The target is the ribosomal protein S18 acetylase RimI-like enzyme from Herbiconiux.

Target sequence: MPEIALRPFDPARAGDRAAVLEICVRTGDAGRDASGLHPDLRVLTDRWATPYLDLEPALAVLATVGDEVVGYVLGTADTVRFAERFAAHPSSLTPLERRKHAGRLLIVEAADLPAHLHIDLLPAAQGRGAGRALIEAFVAALPAGTAGVHLGVDAANTGAQAFYPRVGFRELRRDADGVLFGRMLG

Starting nanobody (VHH), numbered sequentially along the chain: QVQLQESGGGLVQPGSSLRLSCAASGFTFGGYDMHWVRQAPGKGPEWVSSIGVLHNFTNYATSVKGRFSISRDNPSKTLYLQMNSLRPEDSAVYYCARPKSSFPFFGSDDLGYRGQGTQVTVSS

In silico complex, binder last:
Amino acid sequence: MPEIALRPFDPARAGDRAAVLEICVRTGDAGRDASGLHPDLRVLTDRWATPYLDLEPALAVLATVGDEVVGYVLGTADTVRFAERFAAHPSSLTPLERRKHAGRLLIVEAADLPAHLHIDLLPAAQGRGAGRALIEAFVAALPAGTAGVHLGVDAANTGAQAFYPRVGFRELRRDADGVLFGRMLG
Amino acid sequence: QVQLQESGGGLVQPGSSLRLSCAASGFTFGGYDMHWVRQAPGKGPEWVSSIGVLHNFTNYATSVKGRFSISRDNPSKTLYLQMNSLRPEDSAVYYCARPKSSFPFFGSDDLGYRGQGTQVTVSS
Repeated sequence: MPEIALRPFDPARAGDRAAVLEICVRTGDAGRDASGLHPDLRVLTDRWATPYLDLEPALAVLATVGDEVVGYVLGTADTVRFAERFAAHPSSLTPLERRKHAGRLLIVEAADLPAHLHIDLLPAAQGRGAGRALIEAFVAALPAGTAGVHLGVDAANTGAQAFYPRVGFRELRRDADGVLFGRMLG
Repeated sequence: QVQLQESGGGLVQPGSSLRLSCAASGFTFGGYDMHWVRQAPGKGPEWVSSIGVLHNFTNYATSVKGRFSISRDNPSKTLYLQMNSLRPEDSAVYYCARPKSSFPFFGSDDLGYRGQGTQVTVSS
């Protein structure tokens, strides 16, 4: 069985972007395929994938089996600055939709845990150490001195909730629909 | 349990001002982005404005920008909407609303909680 390897996202390779967007859709419903949930799948990818690839390509890392992309990590080192850049970044979203989402990113925890990330793996790539490797590659790519990283998880995504504590995240808070995780980096 | 109660509506003439209030309880108010939504008879809900948690990041629907101002007072757990230069088309029931979750993930922005609303009527 070919081993899972990591490599940087290459913004000059159209295939890399297409693979990330495809995986984003296939894992976007609490870890399950979201393709049937939206008439325009860009509502998903223009919030949760594309802006990170466009604005923060140096933090994006791919997991591969042979030539096939099977997962990724992406995110930002500075959530507050990213929210400003996101609001200004043209996409399929209207300017108002971008400002609304940018506002959603600005949680109180972003002050002490400025980075955030999104990680998605196809089912066949799960349980093989790729998730831990992707997170550590993301952390290694962050600027020195970055104080911490956070992420939110749908309460229905029980696999993700089980995964993050094993890779050094702790639950910061929980509401009925979601769990916020954080990891100090210094 | 989450409770939101709007007040401050009424019957006013065009060009008038009103200030709506929303008293919140049953959750950590300062941790949630908060919203105003309105609904006119026979129409679907229309999002009006939002205010964030960090830096109080505000947004407005195009139809109200420049006339309405959203604010919050976290110690009193109260959300406000200052409505100036009111027009007949602003007539609606106004609701304050909270998303299902206070942090982002796919699907997290659904405005699942709102109060009973307060009626604003602008007579022509």

All structures and binding changes described here are predictions of a computational model, not experimental observations.

## Variant 1: F106K

Lysine replaces Phe106 in the binder's CDR3, whose ring rests against target Gly28, His38, Leu44 and Trp48. Computed binding goes down, so the starting design remains the template. Lys106 forms hydrogen bonds with target Cys24 and Thr27 and a salt bridge with Asp120, but leaves His38. These polar links probably do not repay the cost of partly burying a charge.

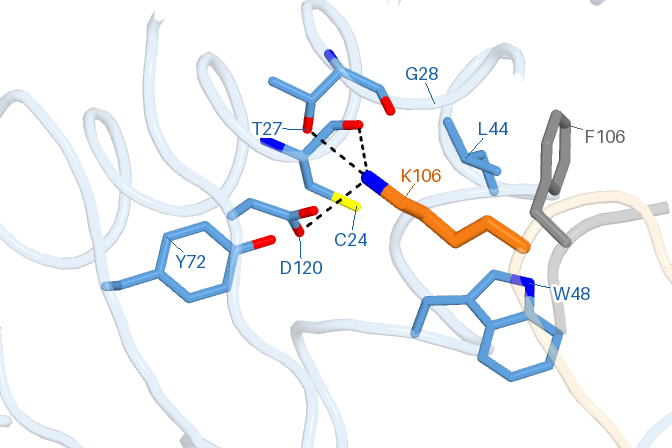
F106K near target Thr27, Leu44, Trp48 and Asp120, with the old side chain gray, the new one orange and target residues blue. The close-ups each come from a single predicted structure, whose polar contacts are dashed; the text goes by what most predictions agree on, which may be fewer bonds.

## Variant 2: L54P

Leu54 in CDR2, which touches target Leu106 and Ile107 and shares a backbone hydrogen bond with Leu106, becomes proline. By the model, this variant is far less likely to bind. Its placement is too uncertain to assign contacts, though proline's restricted backbone and missing amide hydrogen may disrupt the loop.

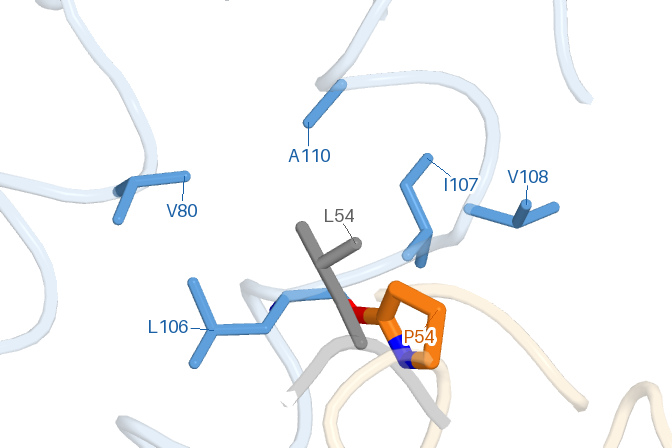
L54P beside target Leu106, Ile107 and Val108.

## Variant 3: G31A

Alanine replaces Gly31 in CDR1, which only grazes target Arg173. Computed binding is essentially unchanged, and the template stays. Ala31 also makes only marginal contact, so a methyl group seems too short to matter here.

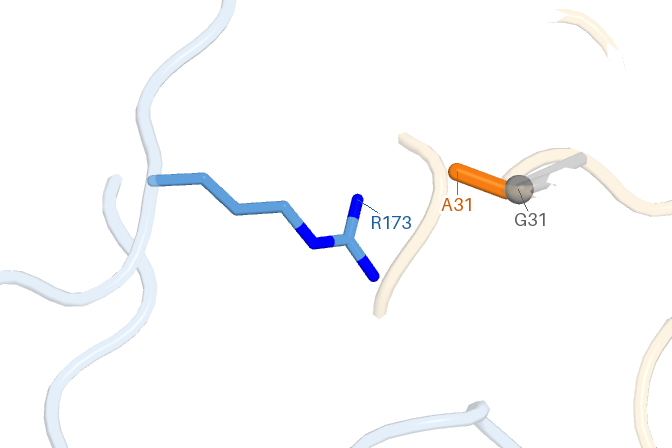
G31A near target Arg173.

## Variant 4: F106L

Binder Phe106, lying against target Gly28, His38, Leu44 and Trp48, becomes leucine. The model finds this variant less likely to bind. Leucine keeps those neighbours except His38, and binder Asp109 gains salt bridges to target Arg47 and Arg104. These apparently do not compensate for losing the broad ring.

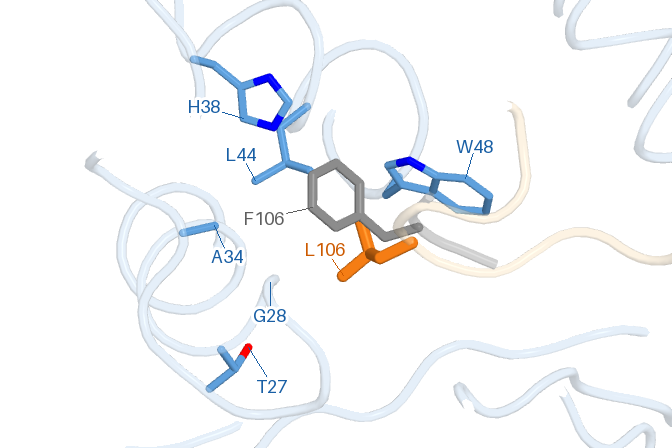
F106L among target Gly28, His38, Leu44 and Trp48.

## Variant 5: F106P

Proline replaces binder Phe106 at the same patch of target Gly28, His38, Leu44 and Trp48. Computed binding goes up, and F106P enters the template. Pro106 touches only Leu44 and Trp48. Elsewhere, binder Tyr113 gains a hydrogen bond to target Asp177, while binder Leu54 and Asn59 lose theirs to the target backbone. Since local contact shrinks, the benefit may come from stiffening CDR3 in a suitable shape.

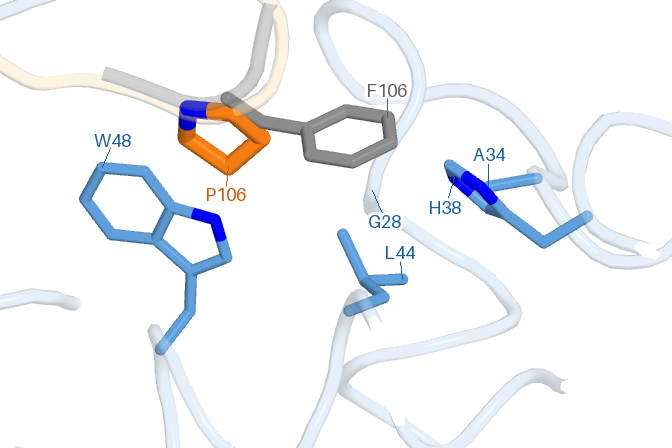
F106P with target Gly28, His38, Leu44 and Trp48.

## Variant 6: S108E

Ser108 in CDR3, hydrogen-bonded to target Arg104 through both backbone and side chain, becomes glutamate. Computed binding goes down. Glu108 forms a salt bridge with Arg104, but the serine's bonds disappear and binder Asp109 loses contact with that arginine. Hydrogen-bond geometry seems to matter more here than complementary charge.

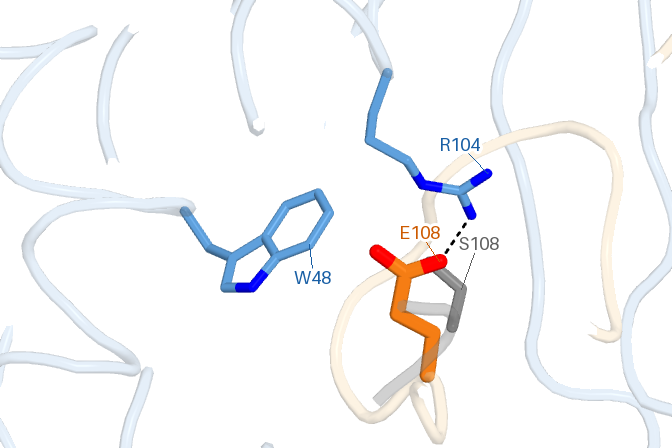
S108E near target Trp48 and Arg104.

## Variant 7: S108Q

Glutamine replaces binder Ser108, the hydrogen-bond partner of target Arg104. Binding becomes much less likely, by the model. Gln108 bonds to Arg104 through its side chain, but the backbone bond is lost. Both longer residues probably fit poorly, with glutamate's charge offsetting part of the cost.

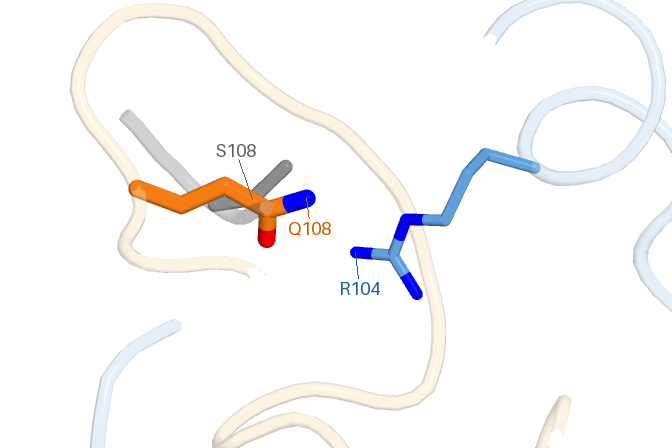
S108Q beside target Arg104.

## Variant 8: F105R

Phe105 in CDR3, which covers target Gly152, Val153, Asp154 and Gly178, becomes arginine. Computed binding holds about level, and the template keeps phenylalanine. Arg105 lies along the same strand and forms salt bridges with target Asp154 and Asp177. That attraction may roughly balance the cost of stripping water from the charges.

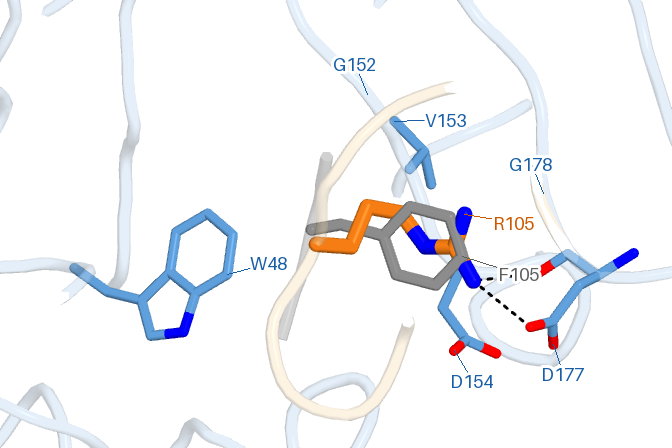
F105R with target Gly152, Val153, Asp154 and Asp177.

## Variant 9: P99A

Alanine replaces Pro99 at the start of CDR3, in faint contact with target Arg104. Computed binding goes down sharply. Ala99 is just as peripheral, and only the contact of binder Phe103 with target Arg173 is lost. The contacts hardly explain so large a drop; proline may set the loop's course.

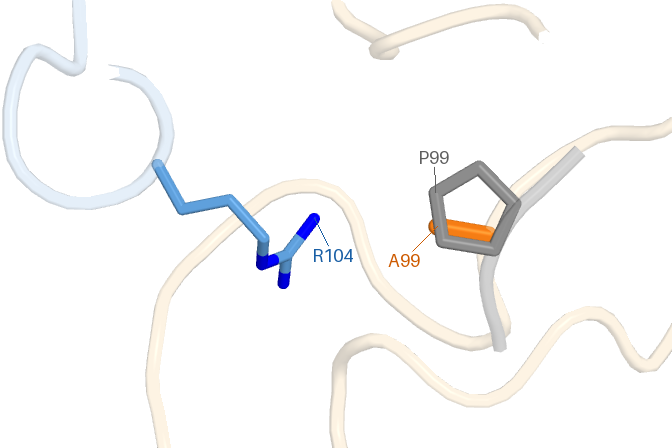
P99A near target Arg104.

## Variant 10: F103R

Phe103 in CDR3, seated against target Ile107, Gly152, Arg173, Gly178, Val179 and Leu180, becomes arginine. The model rates this variant far less likely to bind. Arg103 retains only Gly152 and Leu180. A positive charge probably suits neither this largely nonpolar surface nor the nearby target Arg173.

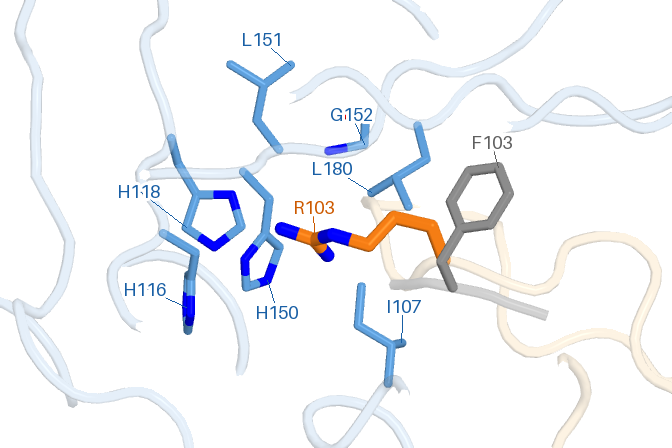
F103R among target Ile107, Gly152 and Leu180.

## Variant 11: N59W

Tryptophan replaces Asn59 in CDR2, which touches target Leu96 and Lys100 and hydrogen-bonds to Arg99. Computed binding goes down. Trp59 reaches only Leu96, and binder Phe57 loses contact with target Gly103. A small polar side chain appears to fit this helix better than a bulky ring.

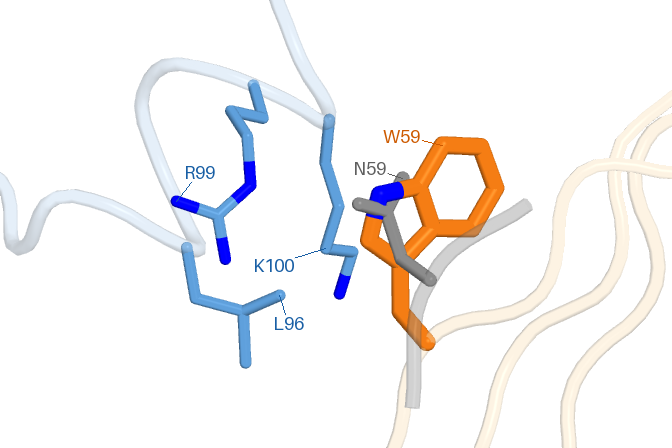
N59W beside target Leu96, Arg99 and Lys100.

## Variant 12: P99Y

Binder Pro99, which just brushes target Arg104, becomes tyrosine. By the model, binding is much less likely. Tyr99 presses against Arg104, whose salt bridge shifts from binder Asp33 to binder Asp109. Because alanine also fares badly, the loss of proline's backbone constraint is a plausible shared cause.

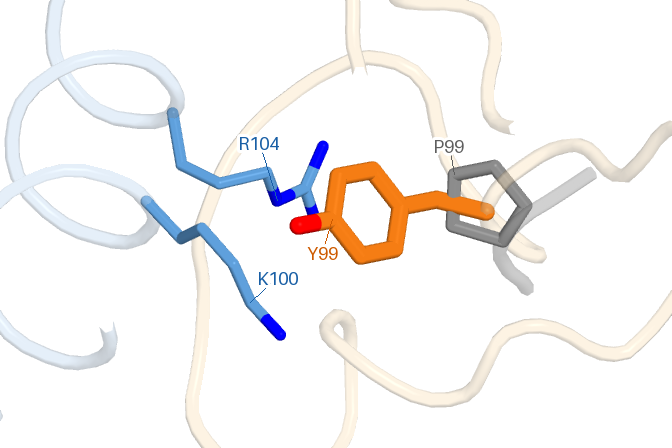
P99Y near target Lys100 and Arg104.

## Variant 13: V53W

Tryptophan replaces Val53 in CDR2, which lightly touches target Val108. Computed binding goes down steeply. Trp53 contacts target Ile107 and Val108, but binder Leu54 parts from target Leu106, and binder Asn59 from target Lys100. The large ring may push the rest of CDR2 out of position.

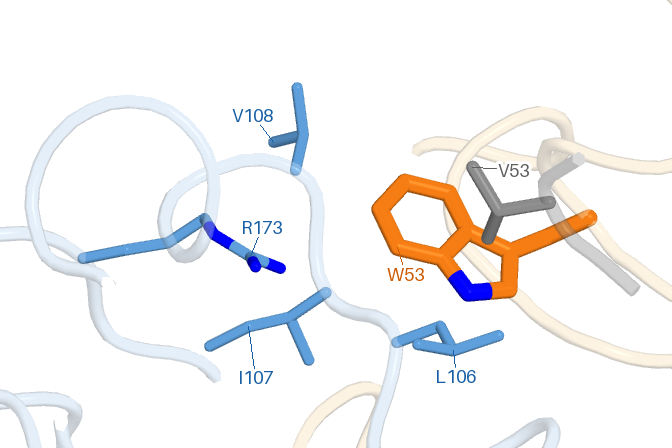
V53W with target Leu106, Ile107 and Val108.

## Variant 14: F103V

Valine replaces binder Phe103, which contacts target Ile107, Gly152, Arg173 and Gly178 through Leu180. This variant is more likely to bind, by the model, and the template becomes F103V+F106P. Val103 gives up Ile107 and Arg173 but keeps the rest. Binder Tyr32 and Ser102 gain contacts with target Asp175, and binder Ser101 with target Asp177. A compact nonpolar residue may let its neighbours settle closer.

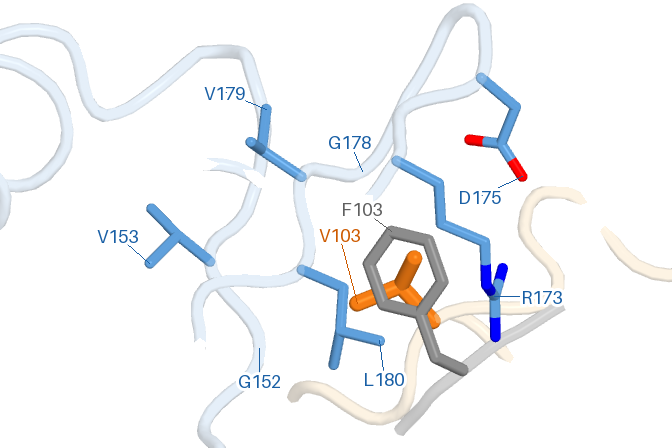
F103V among target Gly152, Asp175, Gly178, Val179 and Leu180.

## Variant 15: K100Y

Lys100 in the binder's CDR3, resting against target Asp177, becomes tyrosine. Computed binding goes down. Tyr100 still touches Asp177 and nothing else shifts, so the contacts give no explanation. Lysine's attraction to this acidic region may be what is missed.

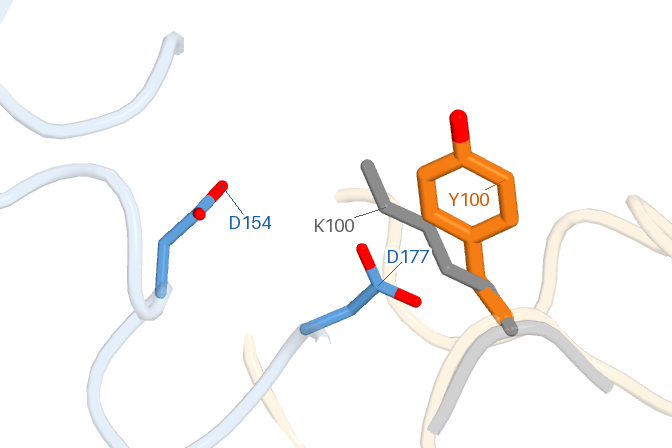
K100Y near target Asp154 and Asp177.

## Variant 16: P106L

Leucine replaces binder Pro106, which sits against target Leu44 and Trp48. The modelled likelihood of binding falls greatly. Leucine additionally reaches target Gly28, but binder Pro104 loses Trp48 and binder Ser102 loses a hydrogen bond to target Asp175. This supports the idea that proline organizes the surrounding loop.

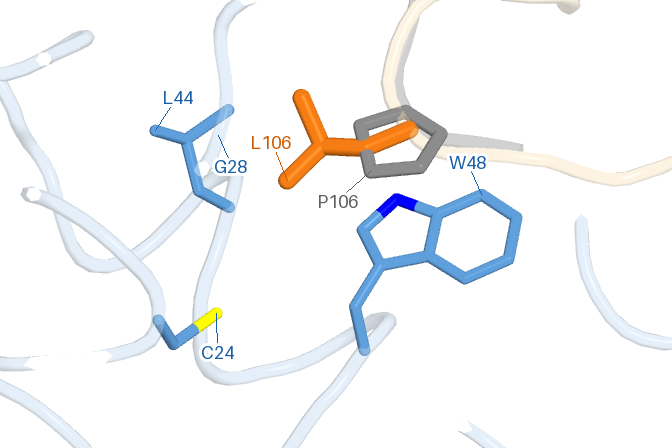
P106L with target Gly28, Leu44 and Trp48.

## Variant 17: G31F

Gly31 in CDR1, which has no lasting target contact in the template, becomes phenylalanine. Computed binding goes up, and G31F is carried forward. Phe31 spans target Val108 and Arg173. Binder Val53 now meets target Ile107 and Val108, and the backbone of binder Val103 bonds to target Arg104. The ring probably fills a gap that alanine cannot bridge.

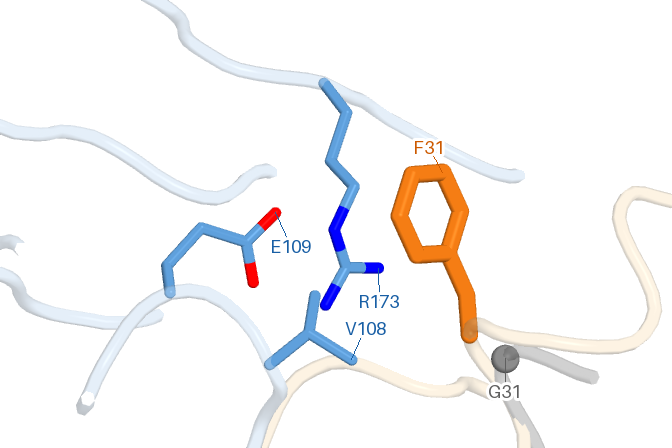
G31F near target Val108, Glu109 and Arg173.

## Variant 18: V103W

Tryptophan replaces binder Val103, which touches target Gly152 and Gly178 through Leu180 and bonds through its backbone to Arg104. The model finds binding less likely. Trp103 keeps these contacts and adds target Ile107, Arg173 and Asp175, yet binder Tyr32 and Ser101 lose the packing they gained with valine. Bulk here seems to hold neighbouring residues away.

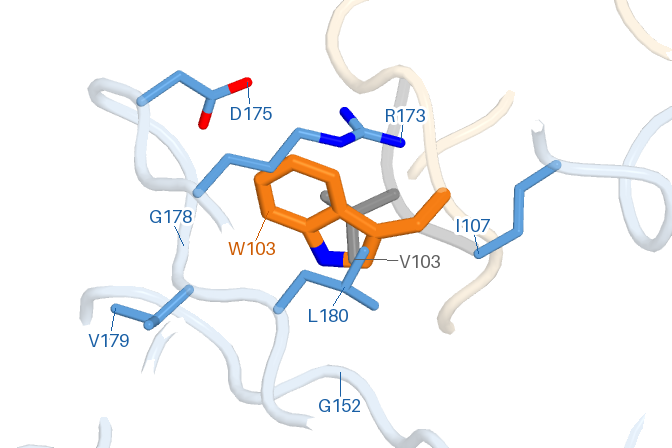
V103W among target Ile107, Gly152, Arg173, Asp175 and Leu180.

## The final template

The best design is variant 17, carrying G31F+F103V+F106P. By the model, it is far more likely to bind than the starting design, and its interface is predicted with confidence.

Final sequence: QVQLQESGGGLVQPGSSLRLSCAASGFTFGFYDMHWVRQAPGKGPEWVSSIGVLHNFTNYATSVKGRFSISRDNPSKTLYLQMNSLRPEDSAVYYCARPKSSVPFPGSDDLGYRGQGTQVTVSS

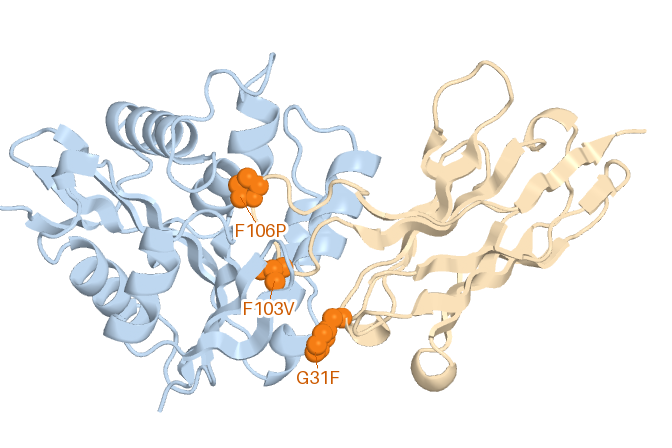
The final complex, with the target pale blue, the binder pale orange and the side chains changed by G31F+F103V+F106P as orange spheres.

## What this target wants from a binder

The predictions favor a precise polar network around target Arg104, built from a salt bridge with binder Asp33 and hydrogen bonds from binder Ser101, Val103 and Ser108. At binder position 108, serine does better than longer polar side chains. Beside target Asp175 and Asp177, binder Tyr32, Ser101 and Ser102 supply hydrogen bonds, and lysine is preferred to tyrosine at binder position 100.

Elsewhere in CDR3, the model favors proline at 99 and 106, probably for loop shape, and a compact nonpolar residue at 103 against the target's strands. Position 105 accepts phenylalanine or arginine. In CDR1, it favors an aromatic ring at 31 that reaches target Val108 and Arg173. In CDR2, it favors keeping Val53, Leu54 and Asn59, which join binder Phe57 and framework Trp47 along the target from Leu96 to Val108.

The predictions argue against positive charge at binder positions 103 and 106, leucine at 106, tryptophan at 53, 59 or 103, and proline at 54. Extra contacts or salt bridges do not by themselves raise computed binding: added bulk appears to help where it fills open space and to hurt where it displaces neighbours.